Substitutions in a minibinder against a Knr4/Smi1-like protein

The target is a Knr4/Smi1-like domain-containing protein from Pseudomonadota.

Target sequence: MTPEQFHEQIWKALKPINKEEFHAVASVPPTAEAVSFIETSTGIKIPEEFATFSMKTNGLCIMAKESVWPEAKLFDVAPAWTFHCGVVLLGIDTDDLPEWASILEAYKQLVERFEITDVLPLLTIYGDSNHVWGVRKDGAFVEVYDDEITVLDKEFTDVYSEEIEALMQRLNDMKKRVAARQK

Starting binder: MTKEEIKKLAERILEFVKPLKEEGFYTDEEYEEIYKRAEKLVAKTGGKSSPFVMAMIVLLLGYLKN

Structure prediction before any mutation:
């Protein structure tokens, strides 16, 4: 997939997003030194199409708005941001990028928790610490759930589209649950 | 804070929304509304959180209530 195709597919995946229910933010572009630091620190090359995208839109977070996600006290549950309320394209570190959106921090967690050293995380679900998608050192696109690595025969952008659709479905399911309980 | 300081910090906050506007996720009208809400947030809070966090707060509040 070319950088241009990757760019087009990411923004195509976001076309269905209702901006009254979801928001999007991204960090500033990274330096070339920050890109190189990930590659030298991990020994894993960032895919060219992902790095090129990140130079324009770094650490793209698509998140459900708290005002449309169920109130924790109404359902005696944790605040909405802990219910897998976002899809995060992980970012290359900048001064302002939070740790939960950082490629390098997610990599460190794979190493520390599971001794997985050959996968570079690129995509997460906000609030789901057990699940990442990334590139393995051999170039394979992989899904990691807890300590289990699965090689995927899909494009990265197809998974992104699927997770954006799943995010919208999670919000709709939550709205149905709220409506049912108020009746 | 002075009006100038409020505007300057609101512009820093909008740096985390600007890539989305450039790609067409937000319209010019939506971007301007986000900017106005950022100014109100800065004026109300004194800009004590990081600009990234403030951008998230502005967007969480920005579409449901005046």
């Amino acid at each position: 997939m070319t950088p241009e195709q990757f760019h087009e597919q990411i923004w195509k995946a976001l076309k269905p997003i209702n901006k009254e229910e979801f928001h999007a933010v991204a960090s500033v572009p990274p330096t070339a030194e920050a890109v190189s630091f990930i590659e030298t620190s991990t020994g894993i090359k960032i895919p060219e199409e992902f790095a090129t995208f990140s130079m324009k839109t770094n650490g793209l977070c698509i998140m459900a708005k708290e005002s449309v996600w169920p109130e924790a006290k109404l359902f005696d549950v944790a605040p909405a941001w802990t219910f897998h309320c976002g899809v995060v394209l992980l970012g290359i570190d900048t001064d302002d990028l939070p740790e939960w959106a950082s490629i390098l921090e997610a990599y460190k967690q794979l190493v520390e928790r599971f001794e997985i050293t050959d996968v570079l995380p690129l995509l997460t679900i906000y609030g789901d610490s057990n699940h990442v998608w990334g590139v393995r050192k051999d170039g394979a696109f992989v899904e990691v759930y807890d300590d289990e690595i699965t090689v995927l025969d899909k494009e990265f952008t197809d998974v992104y589209s699927e997770e954006i659709e799943a995010l919208m479905q999670r919000l709709n399911d939550m709205k149905k649950r709220v409506a049912a309980r108020q009746k | 804070m002075t009006k100038e300081e409020i505007k300057k910090l609101a512009e820093r906050i909008l740096e985390f929304v600007k890539p989305l506007k450039e790609e067409g996720f937000y319209t010019d009208e939506e971007y301007e509304e986000i900017y106005k809400r950022a100014e109100k947030l800065v004026a109300k809070t004194g800009g004590k959180s990081s600009p990234f966090v403030m951008a998230m707060i502005v967007l969480l509040l920005g579409y449901l209530k005046n």

All structures and outcomes here are model predictions, and none has been tested experimentally.

Trial 1. L20I/L59P changes the binder's L20 in helix 1, which rests against target W11, A24, V25 and L60, and its L59 in helix 3, which meets target H23 and V25. Predicted binding is much weaker, and no reliable pose emerges. Proline probably disrupts helix 3, and isoleucine may fit the hydrophobic patch poorly.

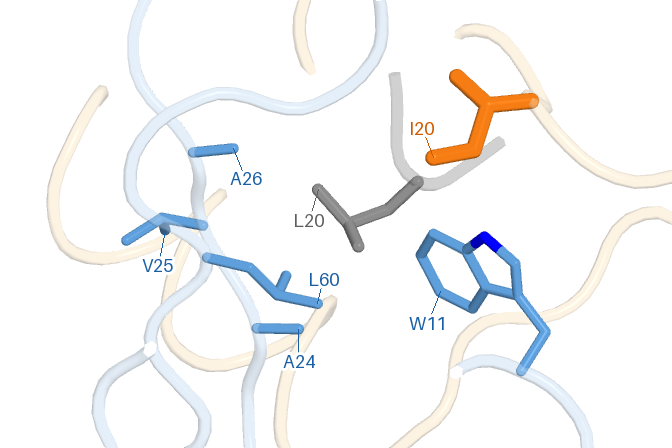
L20I overlaid on the earlier pose near target W11, A24, V25 and L60, with the old side chain gray, the new one orange and target residues blue. Throughout, dashed lines are the polar contacts of just the one model drawn; the description keeps to bonds found in a majority of the models.

Trial 2. E23F/E30L replaces two glutamates. E23 in helix 1 hydrogen-bonds to target H7 and lies against W11; E30 in helix 2 forms a salt bridge with target K19. The predicted effect is strongly negative, leaving the binder's placement uncertain. Neither hydrophobic replacement can make those polar interactions, which may explain the loss.

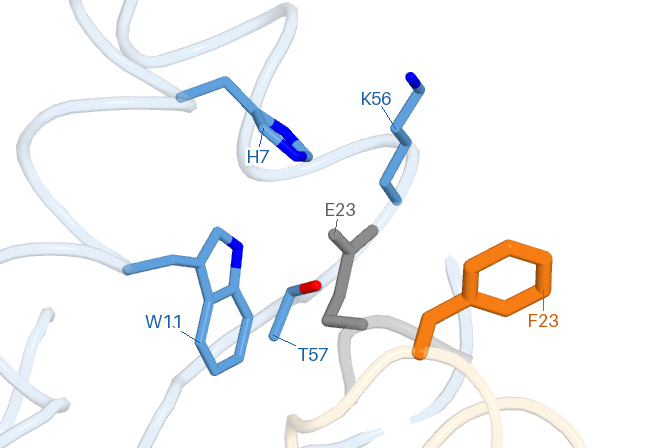
E23F overlaid on the earlier pose, near target H7 and W11.

Trial 3. F16H/L61S alters F16 in helix 1, which pairs backbones with target A26 and touches S27 and D96, and loop residue L61, which has no lasting target contact. The variant outperforms the start in silico and becomes the running best. H16 keeps the backbone bond and hydrogen-bonds to D96, while S61 stays off the target. Histidine plausibly suits that carboxylate better, although binder F52 also gains contacts and neither substitution is tested alone.

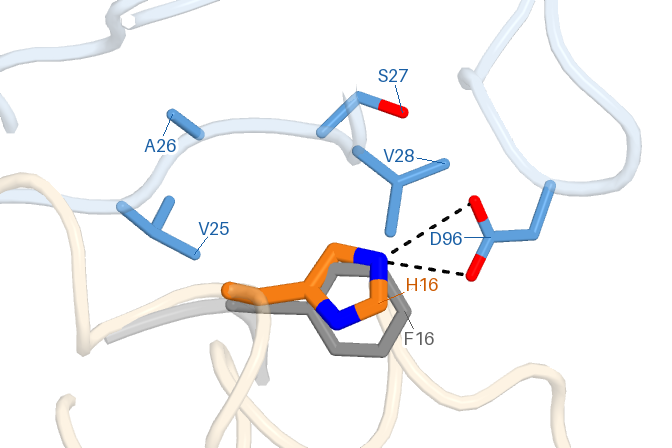
F16H beside target A26, S27 and D96.

Trial 4. E23S/M56K changes E23, the partner of target H7 and W11, and M56 in helix 3, which lies against target W100. The modelled interface deteriorates. S23 still touches W11 but loses the H7 bond, and K56 only grazes target H23, V25, M63 and W100. Serine is probably too short, and a charge seems ill suited to the largely nonpolar patch.

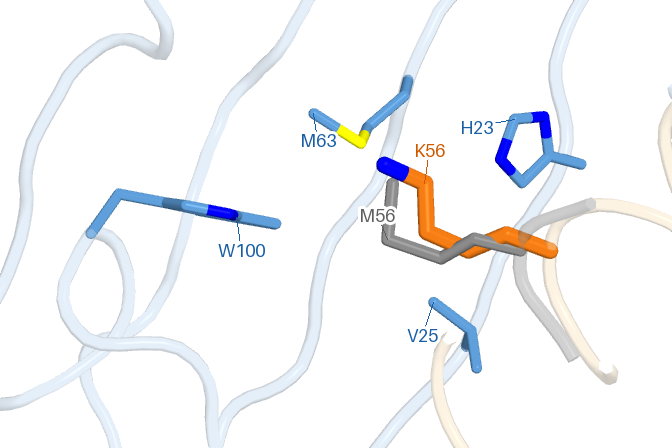
M56K near target H23, V25, M63 and W100.

Trial 5. In P19Q/F25E, the original P19 in helix 1 touches target T57. Loop residue F25 sits against target I17, K19 and A24, with a backbone hydrogen bond to K19. This pair greatly underperforms the running best in silico and yields no dependable pose. Putting a carboxylate where the ring covers nonpolar surface is a likely cost.

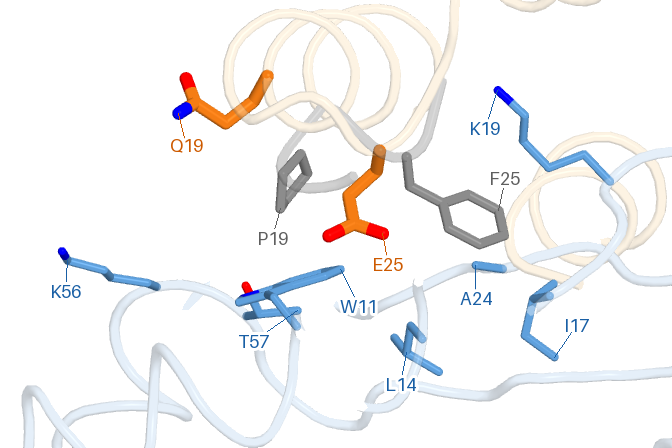
P19Q/F25E overlaid on the earlier pose, near target I17, K19, A24 and T57.

Trial 6. F52L/L59I edits helix 3. F52 spans target V25, A26, S27, D96, P98 and W100 and makes a backbone bond to D96; L59 meets target H23 and V25. Predicted binding is weaker. I59 keeps its neighbours and adds a backbone bond to H23. L52 picks up L97 but loses A26, S27, W100 and the D96 bond, suggesting that leucine underfills the site.

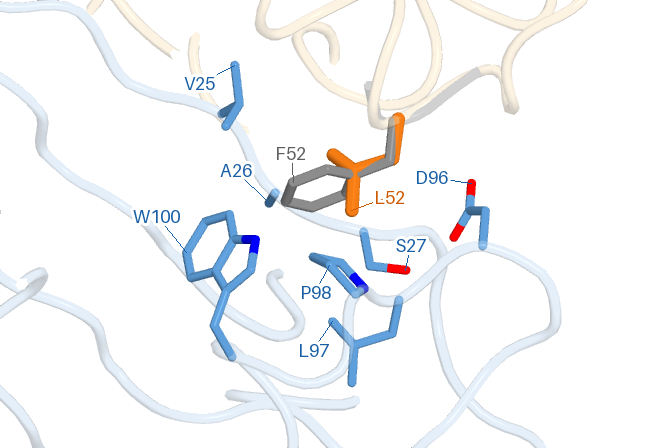
F52L among target V25, D96, L97, P98 and W100.

Trial 7. P19R/E23R places arginines in helix 1, where P19 touches target T57 and E23 engages target H7 and W11. The modelled interface deteriorates sharply, with no trustworthy pose. Two long cations may be unwelcome near target K56, though this is only an inference.

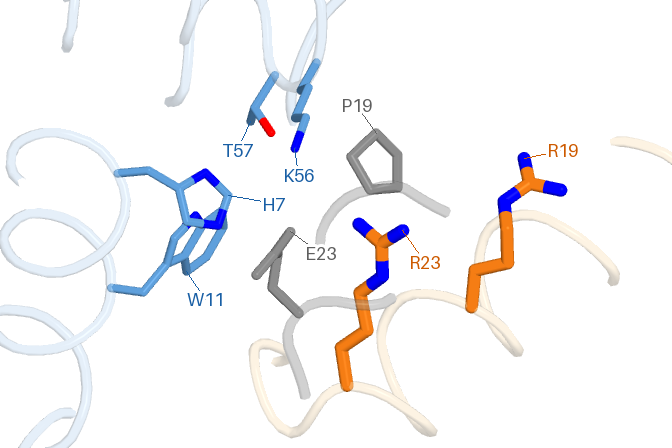
P19R/E23R overlaid on the earlier pose, near target H7, W11, K56 and T57.

Trial 8. E15Y/F25M replaces E15 in helix 1, which only brushes target V28, and F25, which covers target I17, K19 and A24. The predicted effect is again strongly negative, and the pose is unresolved. Methionine is hydrophobic but may lack the flat, rigid shape this site prefers; the tyrosine could also contribute.

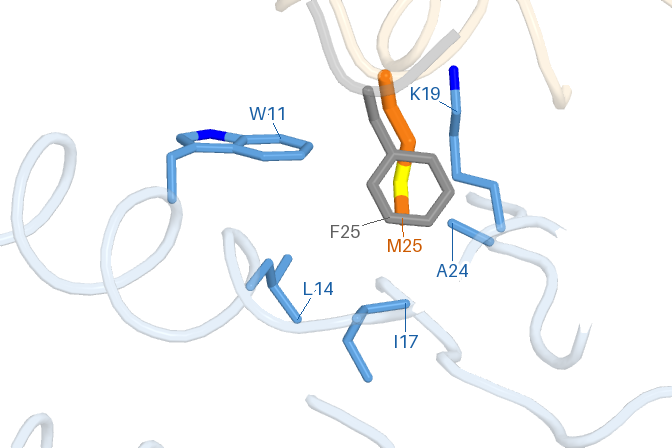
F25M near target I17, K19 and A24.

Trial 9. P51A/F52E changes neighbours in helix 3: P51 touches target D96, and F52 fills the site between target V25 and W100. The variant underperforms in silico. The binder shifts, neither new residue holds a contact, and binder H16 loses its bond to D96. Glutamate probably both forfeits the ring's packing and is repelled by that aspartate.

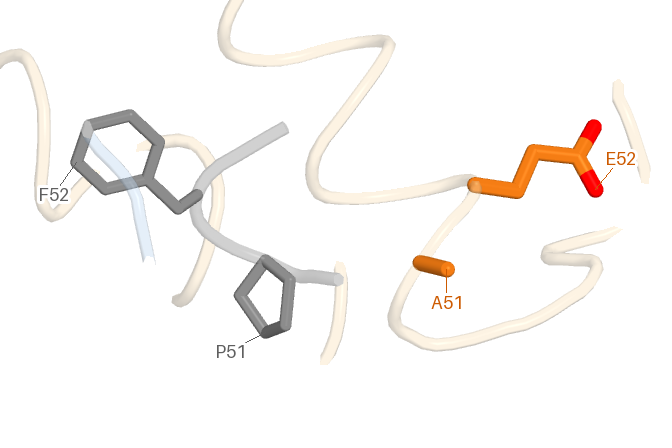
P51A/F52E, with the earlier binder overlaid on the variant's pose.

Trial 10. F52L/L59M revisits F52, with its broad footprint around target P98, and L59, beside target H23 and V25. The predicted effect is negative. L52 retains only V25 and P98, while M59 gains a backbone bond to H23 but leaves V25. As in trial 6, the missing ring is a plausible cause.

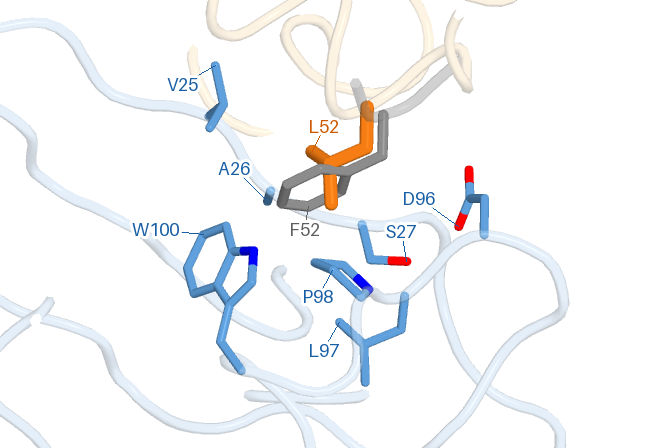
F52L near target V25, P98 and W100.

Trial 11. F25L/L60V shrinks F25, which lies on target I17, K19 and A24, and the binder's L60 in helix 3, which touches target H23. Predicted binding weakens. V60 contacts H23 and E66, but L25 keeps only the backbone bond to K19. Leucine apparently cannot reproduce the ring's packing.

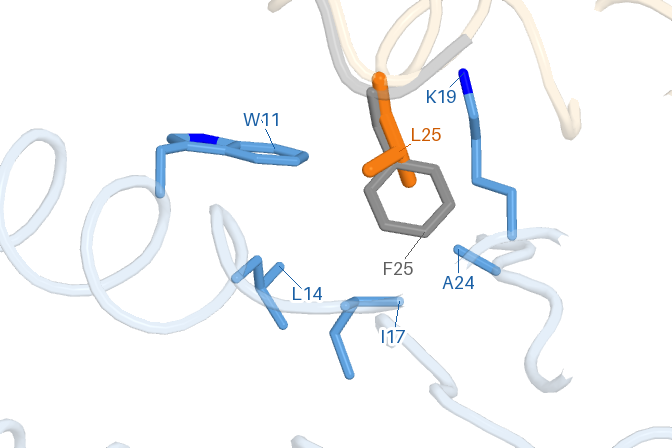
F25L near target I17, K19 and A24.

Trial 12. K44L/L60S changes K44 in helix 2, which has no persistent target contact, and L60, which leans on target H23. The modelled interface improves, and both substitutions join the running best. L44 remains off the target. S60 hydrogen-bonds to H23 and makes a backbone bond with target S67, although binder F52 loses its D96 bond. A small hydroxyl may suit this polar edge, but L44 could help too.

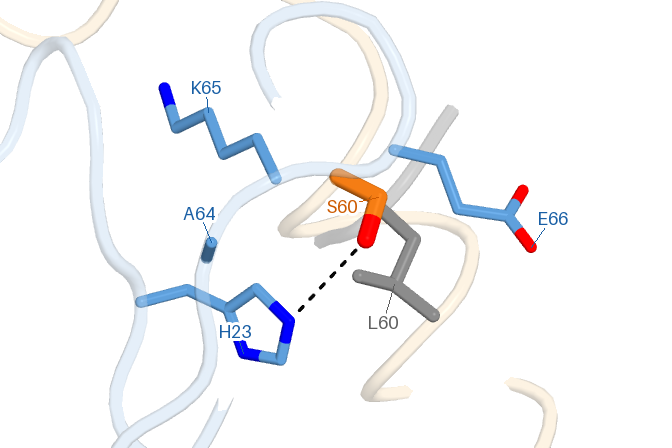
L60S beside target H23, K65 and E66.

Trial 13. E23K/F25V alters E23, next to target H7 and W11, and F25, over target I17, K19 and A24. Predicted binding is far weaker. K23 still hydrogen-bonds to H7, whereas V25 in the binder scarcely reaches the target and binder Y26 stops packing against K19. Valine is probably too small, and the charge reversal may add to the cost.

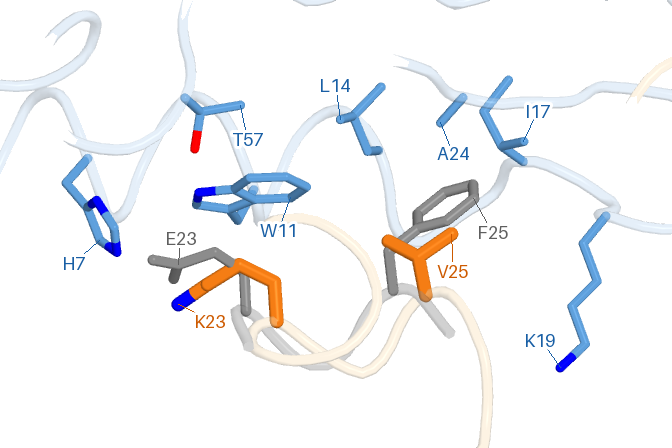
E23K/F25V near target H7, W11, I17, K19 and A24.

Trial 14. E23K/L59Q pairs the same reversal beside target H7 and W11 with a change to L59, which now touches only target H23. The variant underperforms by a wide margin in silico. K23 touches both neighbours but lacks the H7 bond; Q59 keeps H23 and bonds to the target's A24 backbone. This exchange hardly explains so large a drop, though the recurrence of K23 casts suspicion on its charge.

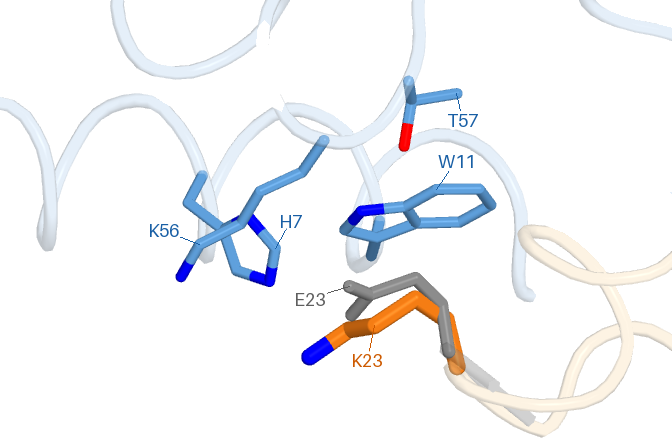
E23K near target H7, W11 and K56.

Trial 15. Y26F/E30Y changes loop residue Y26, which lies against target K19 and hydrogen-bonds to the A24 backbone, and E30, the salt-bridge partner of K19. The predicted effect is large and negative. F26 merely grazes A24, Y30 just brushes target K65, and binder F25 loses its backbone bond to K19. The hydroxyl and carboxylate seem to help hold this region in place.

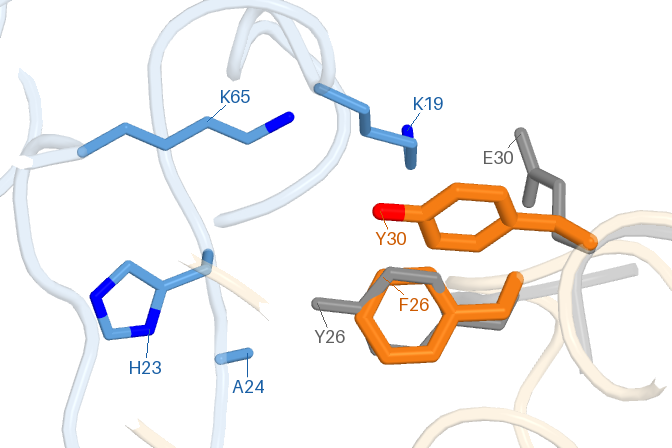
Y26F/E30Y near target K19, A24 and K65.

Trial 16. E22D/L59T shortens E22 in helix 1, which makes no stable target contact, and replaces L59, beside target H23. Predicted binding is stronger, making this the running best. D22 stays clear of the target. T59 hydrogen-bonds to H23 and touches both H23 and V25, while binder S60 loses its S67 bond. Threonine's hydroxyl and methyl plausibly match this mixed surface, though D22 may share the credit.

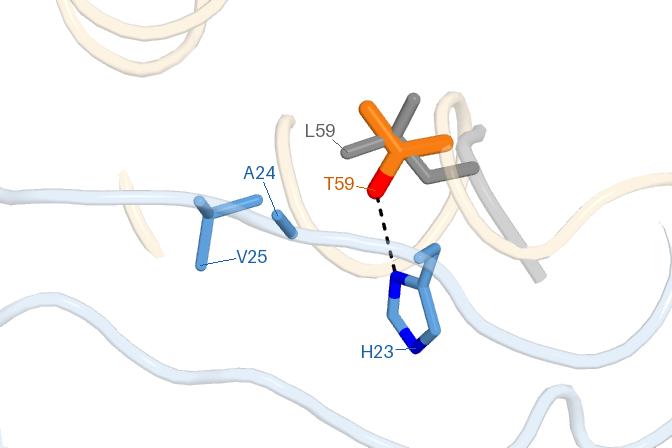
L59T beside target H23, A24 and V25.

Trial 17. F25E/E30Y replaces the ring over target I17, K19 and A24 and the glutamate paired with K19. The modelled interface deteriorates severely, and no convincing pose remains. A carboxylate at position 25 apparently cannot make up for losing both the packing and the original salt bridge.

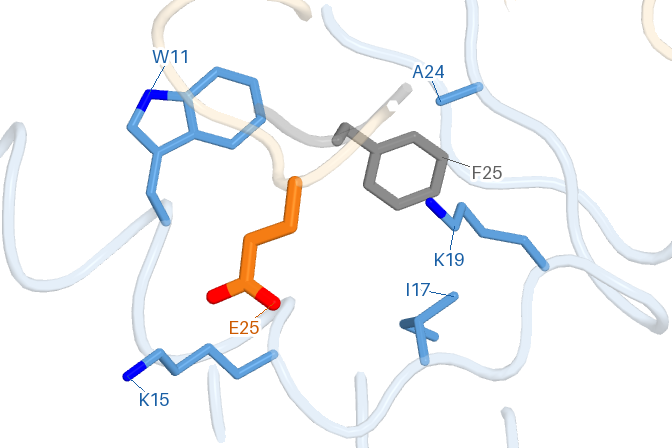
F25E overlaid on the earlier pose, near target I17, K19 and A24.

Trial 18. Y26F/F52Y removes the hydroxyl from Y26, which bonds to the target's A24 backbone, and adds one to F52, seated between target V25, D96 and W100. Predicted binding is much weaker. F26 still touches K19 but loses the A24 bond. Y52 keeps most of its packing and bonds to the target's G59 backbone, yet loses D96. Either loss could matter, and trial 15 also points to the Y26 hydroxyl.

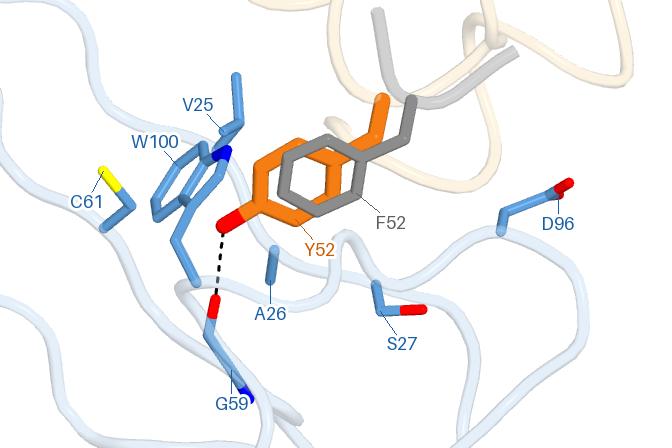
F52Y near target V25, G59, D96 and W100.

The best design overall comes from trial 16 and carries F16H/E22D/K44L/L59T/L60S/L61S. It far outperforms the start in silico, and its interface is predicted with confidence.

Final binder: MTKEEIKKLAERILEHVKPLKDEGFYTDEEYEEIYKRAEKLVALTGGKSSPFVMAMIVTSSGYLKN

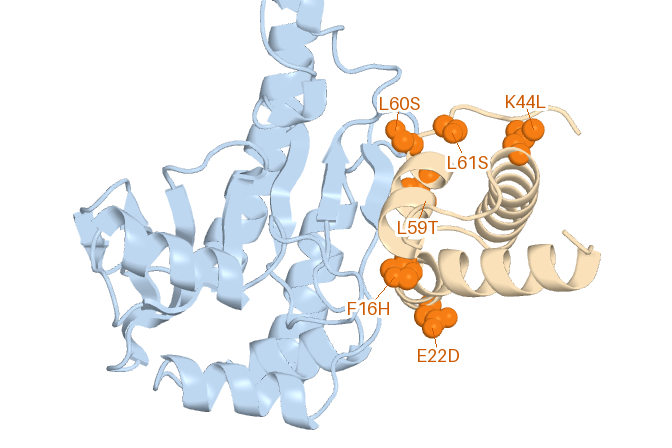
The final complex, with the target pale blue, the binder pale orange and side chains that differ from the start as orange spheres.

Because substitutions come in pairs, preferences at single positions remain inferences. The predictions favor hydrophobic anchors around the target's H23–V25 strand: binder L20 against W11, A24 and V25, F25 against I17 and K19, F52 between V25, P98 and W100, and M56 beside M63 and W100. Phenylalanine fares better than every replacement tried at 25 and 52.

Around these anchors, the predictions favor well-placed polar groups: binder H16 for target D96, E23 for H7, the Y26 hydroxyl for the A24 backbone, E30 for K19, and small hydroxyl side chains at 59 and 60 near H23. They disfavor smaller or charged residues at 25 and 52, lysine at 56, positive charge at 23, proline at 59, and loss of the Y26 hydroxyl or the E30 carboxylate.